# Designing a nanobody against an HTH cro/C1-type protein

The target is an HTH cro/C1-type domain-containing protein from Alphaproteobacteria.

Target sequence: MSEAMIIDPERLVLVRKTRKIGRPKLAKLTGLSERAIARLEGALNAKGDVPLATVHRIAIALQVRPELLTGQLPFTMAALLPTEVPDCCSCGTCTAH

Starting nanobody, numbered sequentially along the chain: QVQLVETGGGLVQAGGSLRLSCAASGNISSLVFMGWFRQAPGKQRELVAAILDKDTTFYADSVKGRFTISRDNTKGSVYLQMNSLKPEDTAVYYCAAFTISPYGSPNNYWGRGTQVTVSS

Backbone model:
């Protein structure tokens, strides 16, 4: 499955810097090169499709929904702040009281 | 703790300008993000502009080229210069700030908001 998506470069930069992580660390977390991260953030006016799986890895690393990065969600404070981890403990319906 | 106080809102004719100020006080040395959100009636509170440092800013598409965000890092104050205002910019504008560390929980702070009304 190779659905391709376009990441909004300004949203990516804002979210990454809000997490206080540099491009090297994001590259390590996502398996992308630092140059690939720079290009996704708008270096050299590069805009390109990336596989949905790549968007998902970036979204996990930054703790946001993939749709925020692609521009399909409104940019609210809740969307910007680290969200529930997608694993069992953070499925959005955890029964912790 | 951080306290945020907005000033500078008001009524202005379309095409006019306003400058919003957000004074931050308290433990401001750890602020990561400062920015402005707005909420029009019946809409979600959405990001308008943000600044993390002098070379990292964000603007919503609807305000690009008209609004400019700036920050005085020594005071922790944030400003939003709003030019070429349109009736659709009418909203309550909230200053927001938060701290995030790699090891800690995020804390988020909001001002009480300031009304901006743009008449046609």

Every structure and every effect on binding described here is computed, not measured.

## 1. What happens when Thr56 becomes Arg?

The nanobody's Thr56, in CDR2, lies against the target's Lys17 and hydrogen-bonds to it.

Result: Predicted affinity decreases, and the model cannot settle on a bound arrangement. Arginine brings a long, positive side chain toward a positive lysine, so repulsion is a plausible cause.

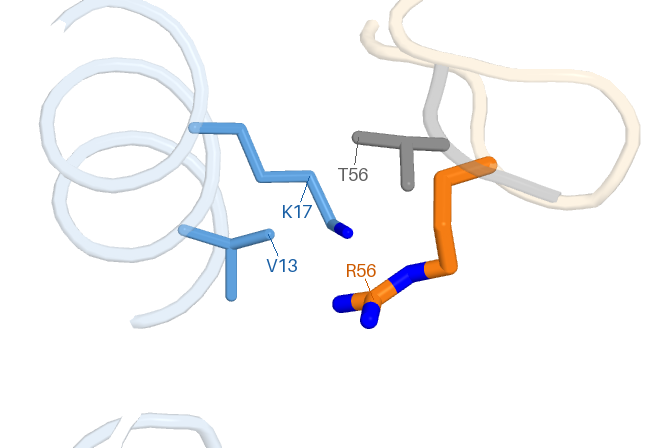
Thr56 to Arg near target Val13 and Lys17, with the old side chain gray, the new one orange and target residues blue. Here and below, any dashes link polar atoms that lie close in one sampled model; the text counts only contacts that most of the models share.

## 2. What about Phe33 to Leu with Tyr59 to Arg?

Phe33, in CDR1, rests on target Leu14 and Leu80. Tyr59, in CDR2, only grazes target Glu10.

Result: The variant underperforms the starting design in silico and yields no reliable complex. Leucine may cover the target's leucines less fully than a ring does, but either substitution could be responsible.

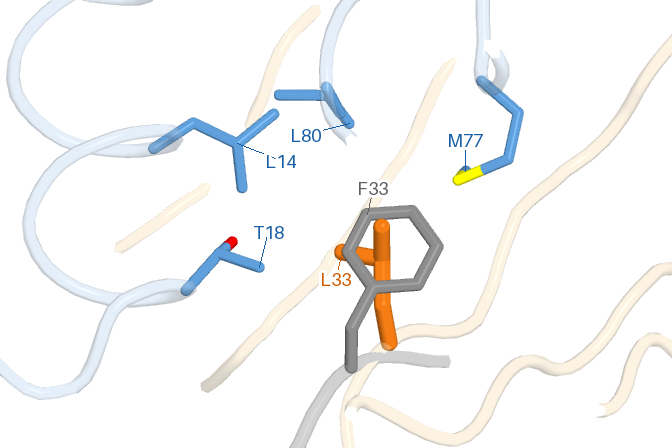
Phe33 to Leu, with target Leu14, Thr18, Met77 and Leu80.

## 3. How do Thr56 to Val and Phe98 to Tyr fare together?

Valine removes the hydroxyl from Thr56, the partner of target Lys17. Tyrosine adds one to Phe98, a CDR3 residue touching target Thr18 and Leu81.

Result: By the model, this variant is less likely to bind, and its placement is uncertain. A lost hydrogen bond or a polar group in greasy surroundings could each contribute.

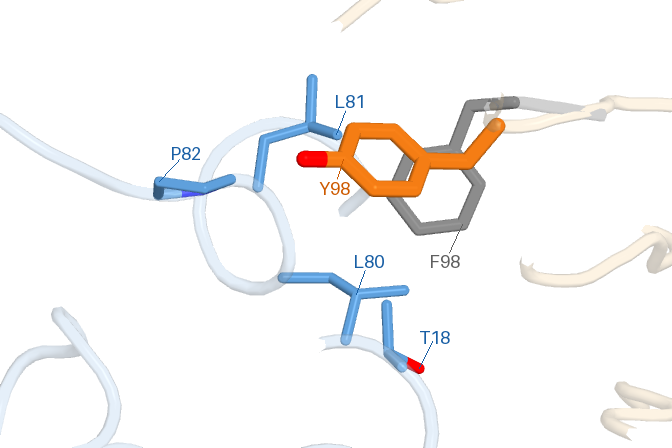
Phe98 to Tyr, overlaid on the earlier pose, with target Thr18, Leu80, Leu81 and Pro82.

## 4. What does Phe98 to Thr do?

Here a small, polar side chain replaces the ring that meets target Thr18 and Leu81.

Result: Predicted affinity falls, with no dependable docking. Threonine is probably too short to span the space that phenylalanine fills.

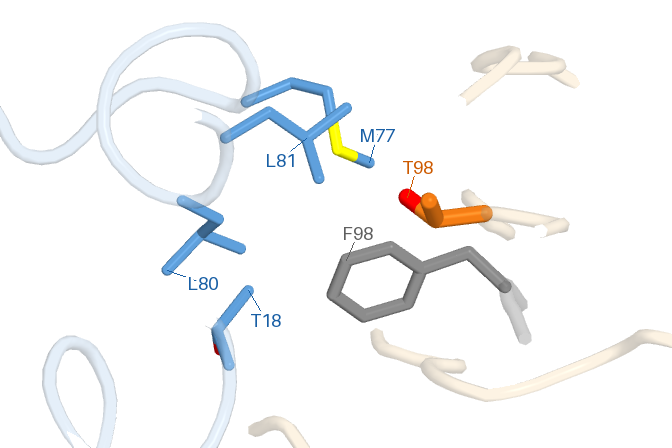
Phe98 to Thr, with target Thr18, Met77, Leu80 and Leu81.

## 5. What comes of Phe33 to Ile with Asn108 to Val?

Phe33 sits on target Leu14 and Leu80, while Asn108, in CDR3, just brushes target Met77 and Leu81.

Result: The pair underperforms in silico, and no clear binding mode emerges. Both aliphatic replacements for Phe33 hint that greasiness alone is not enough there, though each comes with a second substitution.

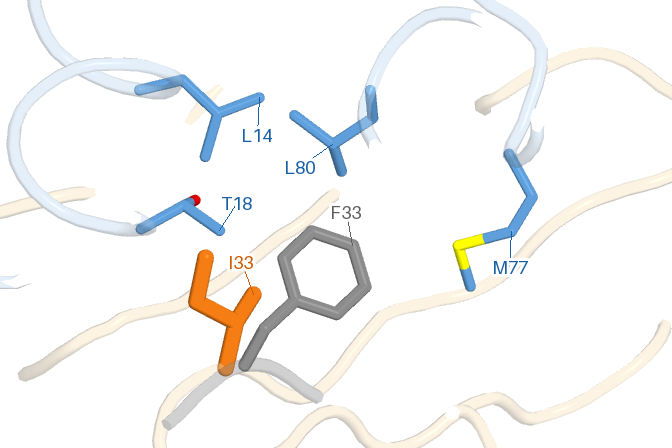
Phe33 to Ile, overlaid on the earlier pose, with target Leu14, Thr18, Met77 and Leu80.

## 6. And Val32 to Trp with Phe58 to Arg?

Val32, in CDR1, touches target Thr18 and Lys20. Phe58, in CDR2, nestles among target Glu10, Arg11, Leu14 and Phe75.

Result: The model rates binding as less likely and cannot place the nanobody with confidence. Arginine might suit the target's Glu10, but it gives up an aromatic ring and approaches Arg11. The bulky tryptophan could also be at fault.

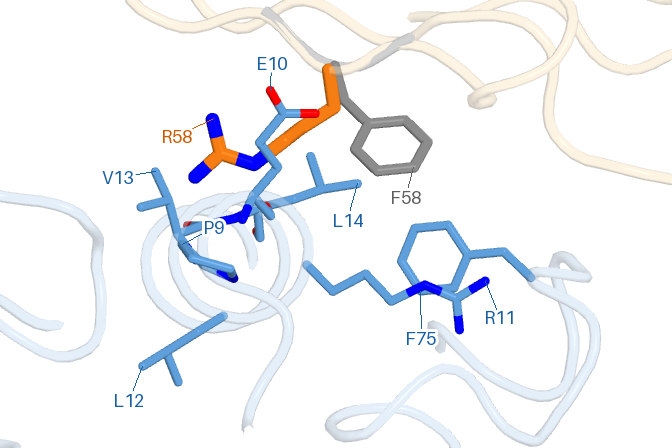
Phe58 to Arg, overlaid on the earlier pose, with target Pro9 through Leu14 and Phe75.

## 7. What is the effect of Asp53 to Thr?

Asp53, in CDR2, makes only glancing contact with target Lys17.

Result: Predicted affinity drops, and the complex is poorly defined. So light a contact explains little, but charge acts at a distance, and an acid may be useful near the target's Lys17 and Lys20.

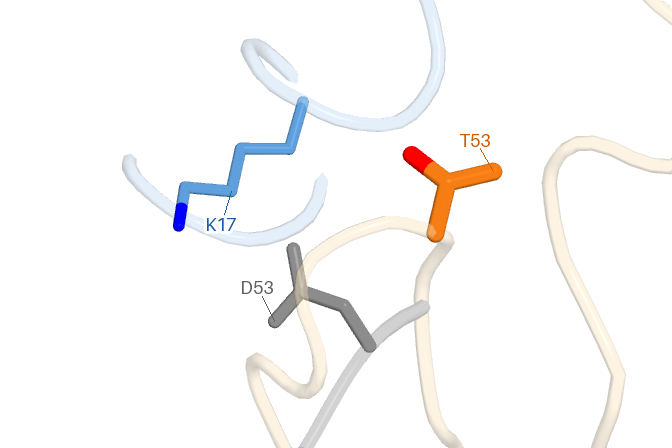
Asp53 to Thr, overlaid on the earlier pose, with target Lys17.

## 8. How does Ala96 to Leu play out?

Ala96, at the base of CDR3, scarcely reaches target Met77. Leucine is larger and more hydrophobic.

Result: The variant underperforms in silico, without a trustworthy bound structure. The extra bulk may crowd the target's Met77 or the nanobody's own neighboring side chains. The starting design remains the current lead.

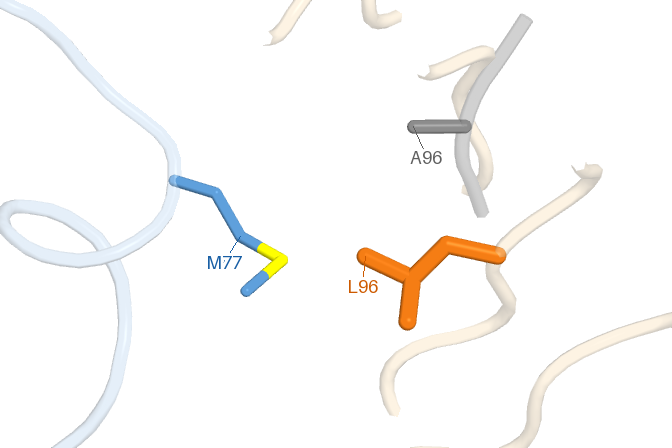
Ala96 to Leu, with target Met77.

## 9. What follows from Lys54 to Asp?

Lys54, in CDR2, has no consistent contact with the target. Aspartate shortens the side chain and reverses its charge.

Result: Predicted affinity increases sharply, and this variant becomes the current lead. Asp54 forms a salt bridge with target Lys17. Elsewhere, the nanobody's Asp53 now pairs with target Lys20, and Phe98 reaches target Met77.

The likely reason is that a positive charge near the target's lysines has given way to a complementary one. A residue with no steady contact can still be worth changing if its charge is mismatched to its surroundings.

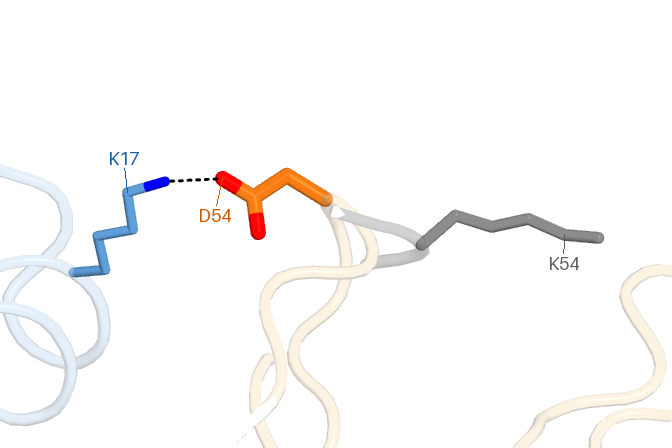
Lys54 to Asp beside target Lys17, with the old binder overlaid on the new pose.

## 10. What happens with Leu52 to Glu?

In the current lead, Leu52 of CDR2 lies against target Leu14, Lys17 and Thr18. Glutamate adds another acid to this loop.

Result: The variant is far less likely to bind, by the model. Glu52 still touches target Leu14 and Lys17 and hydrogen-bonds to Thr18, but forms no salt bridge. That hydrogen bond probably cannot repay the cost of pulling a charge out of water and pressing it against leucine.

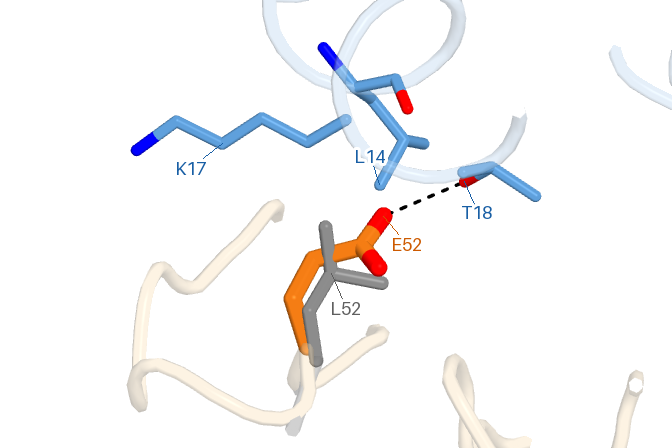
Leu52 to Glu, with target Leu14, Lys17 and Thr18.

## 11. What about Thr56 to Met with Ile100 to Val?

Thr56 still hydrogen-bonds to target Lys17, and Ile100, in CDR3, contacts target Thr18.

Result: Predicted affinity decreases. Met56 leans on target Val13 and Lys17 without the hydrogen bond, Val100 meets target Arg19 instead of Thr18, and the nanobody's Phe33 picks up Thr18. The new contacts evidently do not make up for what changes, but the two substitutions cannot be separated.

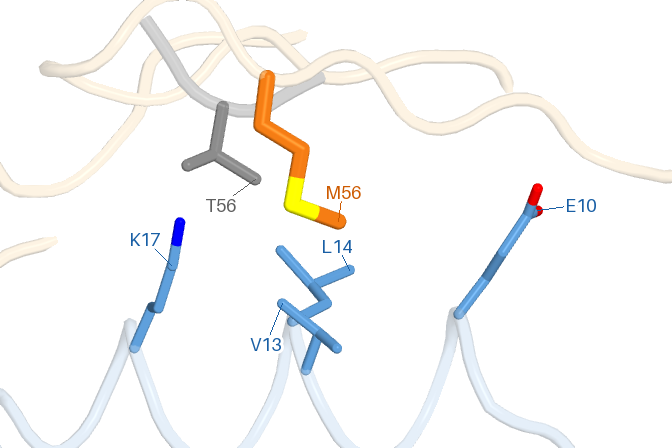
Thr56 to Met, with target Glu10, Val13, Leu14 and Lys17.

## 12. What does Phe58 to Tyr do?

This adds a hydroxyl to the ring seated among target Glu10, Arg11, Leu14 and Phe75.

Result: The variant outperforms the current lead in silico and takes its place. Tyr58 has the same neighbors and no new hydrogen bond, so the contacts do not explain the gain. Perhaps tyrosine suits a site that is partly greasy and partly charged.

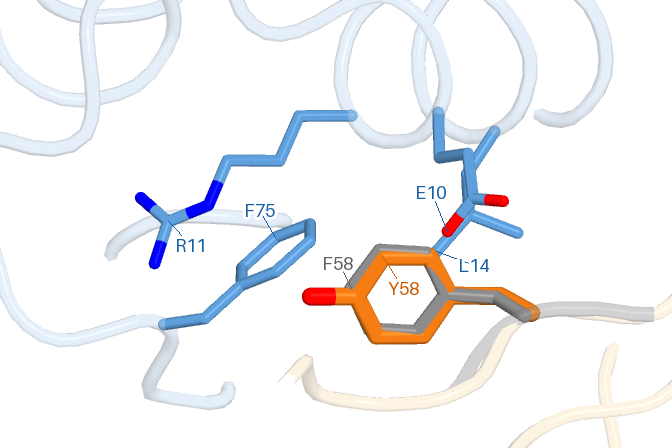
Phe58 to Tyr, with target Glu10, Arg11, Leu14 and Phe75.

## 13. How do Thr56 to Ser and Asn108 to Pro fare?

Thr56 holds its hydrogen bond to target Lys17, while Asn108 only skims target Met77 and Leu81.

Result: Predicted affinity rises, and both substitutions join Asp54 and Tyr58 in the current lead. Ser56 hardly meets target Lys17, so that hydrogen bond appears dispensable here. Pro108 settles against target Met77 and Leu81, where its nonpolar ring may fit better and stiffen CDR3. Neither substitution is tested alone, so the credit belongs to the pair.

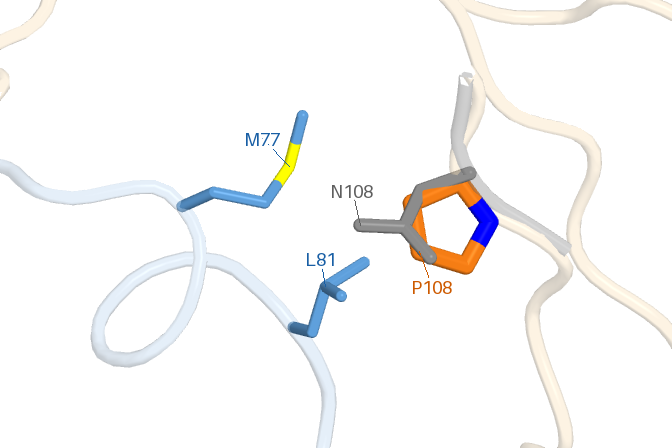
Asn108 to Pro, with target Met77 and Leu81.

## 14. What comes of Phe98 to Trp with Pro108 to Ser?

Phe98 now contacts target Thr18, Met77, Leu80 and Leu81, and Pro108 shares Met77 and Leu81 with it.

Result: By the model, binding becomes less likely. Trp98 extends to target Pro82 and Phe33 gains target Thr18, while the nanobody's Asp61 moves away from the like charge of target Glu10. However, both Ser108 and Pro106 lose target Leu81. The larger ring, the missing proline or both may unsettle how CDR3 sits.

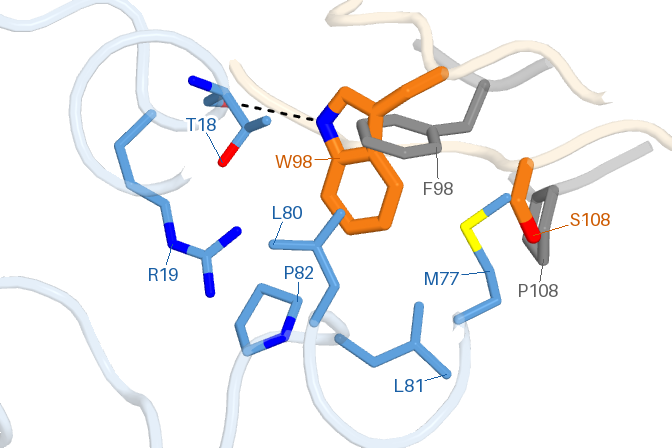
Phe98 to Trp and Pro108 to Ser, with target Thr18, Arg19, Met77, Leu80, Leu81 and Pro82.

## 15. And Tyr58 to Trp with Pro106 to His?

Tyr58 touches target Glu10, Arg11, Leu14 and Phe75. Pro106, in CDR3, rests on target Leu81 and Pro82.

Result: Predicted affinity is essentially unchanged, and the current lead stays. Trp58 loses target Arg11 but keeps the rest. His106 retains the proline's contacts and hydrogen-bonds to the backbone of target Thr18. Both substitutions may be neutral, or their effects may cancel.

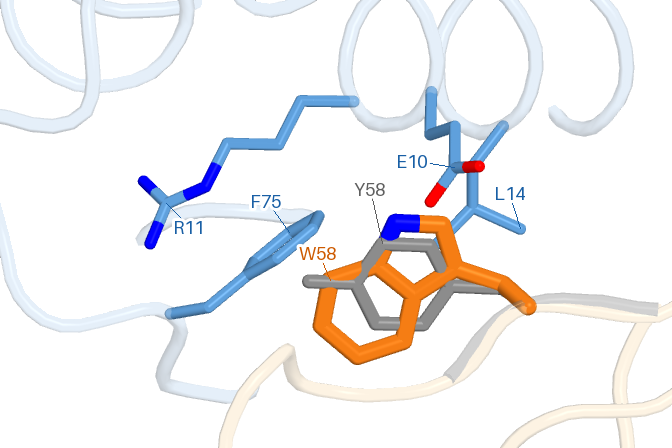
Tyr58 to Trp, with target Glu10, Arg11, Leu14 and Phe75.

## 16. What is the effect of Pro106 to Glu?

A flexible acid replaces the rigid ring that lies on target Leu81 and Pro82.

Result: The variant performs about as well as the current lead in silico and is not carried forward. Glu106 keeps both partners, possibly using its carbon stem while the charge stays in water. This position seems tolerant.

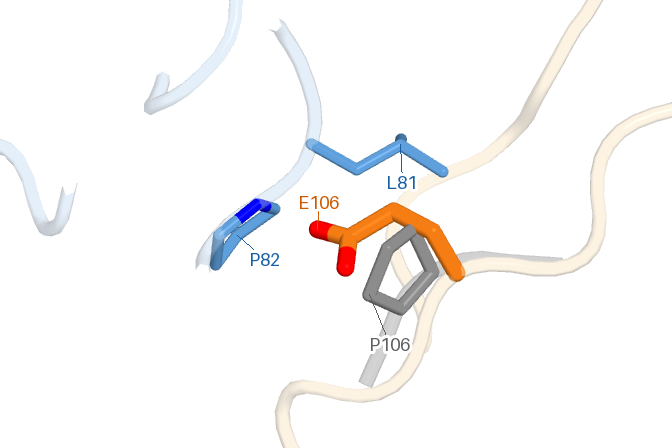
Pro106 to Glu, with target Leu81 and Pro82.

## 17. How does Phe98 to Ser play out?

Serine replaces the ring that spans target Thr18, Met77, Leu80 and Leu81.

Result: Predicted affinity falls steeply. Ser98 keeps no lasting contact with the target, probably leaving a hydrophobic gap. This agrees with the earlier threonine variant.

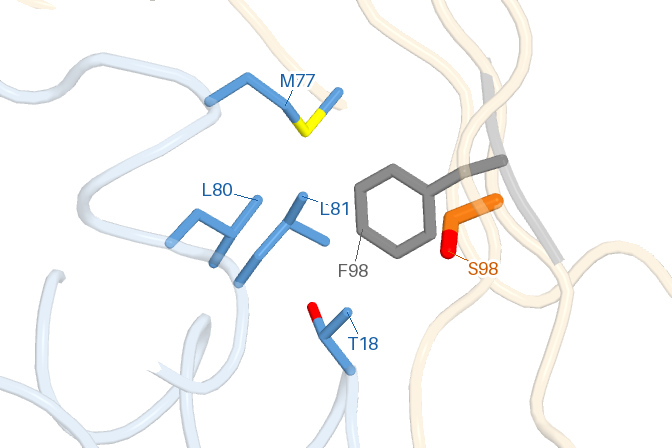
Phe98 to Ser, with target Thr18, Met77, Leu80 and Leu81.

## 18. What happens when Phe33 becomes Tyr?

The substitution adds a hydroxyl to the ring lying on target Leu14 and Leu80.

Result: The variant badly underperforms in silico, and the model finds no convincing complex. The hydroxyl may lack room or a polar partner between these leucines. The same substitution is favored at nanobody position 58, where the surroundings include charged residues.

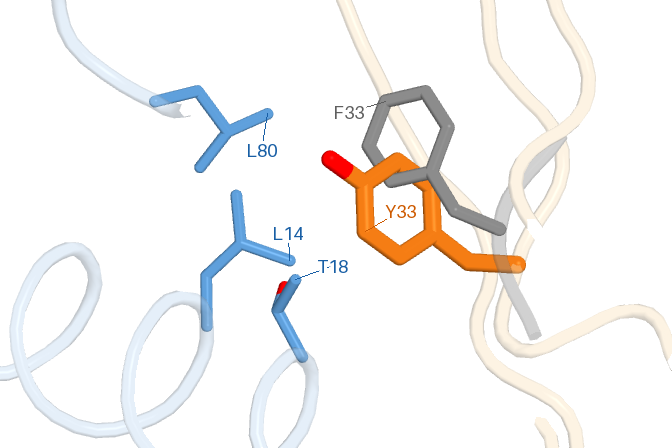
Phe33 to Tyr, with target Leu14, Thr18 and Leu80.

## The final design

The best design overall is variant 13, which carries Lys54 to Asp, Thr56 to Ser, Phe58 to Tyr and Asn108 to Pro. It far outperforms the starting nanobody in silico, and its interface is predicted with confidence.

Final sequence: QVQLVETGGGLVQAGGSLRLSCAASGNISSLVFMGWFRQAPGKQRELVAAILDDDSTYYADSVKGRFTISRDNTKGSVYLQMNSLKPEDTAVYYCAAFTISPYGSPNPYWGRGTQVTVSS

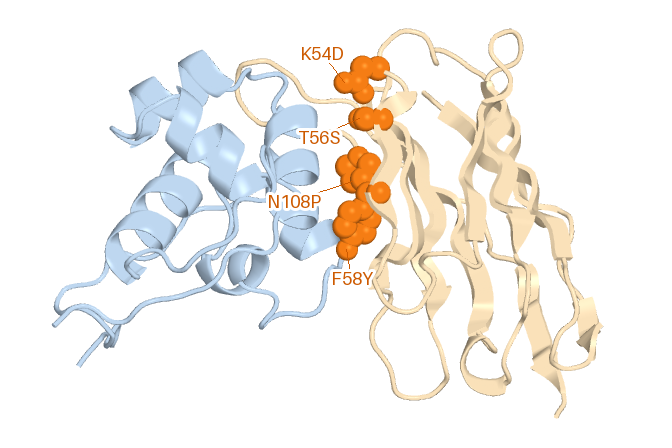
The final complex, with the target pale blue, the nanobody pale orange and the substituted side chains as orange spheres.

## What this target wants

The predictions favor a hydrophobic center over the target's Leu14, Met77, Leu80 and Leu81, with phenylalanine at nanobody positions 33 and 98 and leucine at 52. Beside it, they favor aspartates at 53 and 54, facing target Lys20 and Lys17, and an aromatic ring at 58, with tyrosine ahead of phenylalanine. Ser56 and Pro108 are favored as a pair, while position 106 accepts varied side chains.

The framework also carries the modelled interface, although these contacts go untested. Nanobody Leu47 makes a backbone hydrogen bond with target Phe75, Phe37 and Trp110 cover target Met77, and Lys64 forms a salt bridge with target Glu10.

The predictions argue against positive charge at nanobody positions 54 and 56, an acid at 52, a hydroxyl on the ring at 33, small polar residues at 98 and extra bulk at 96.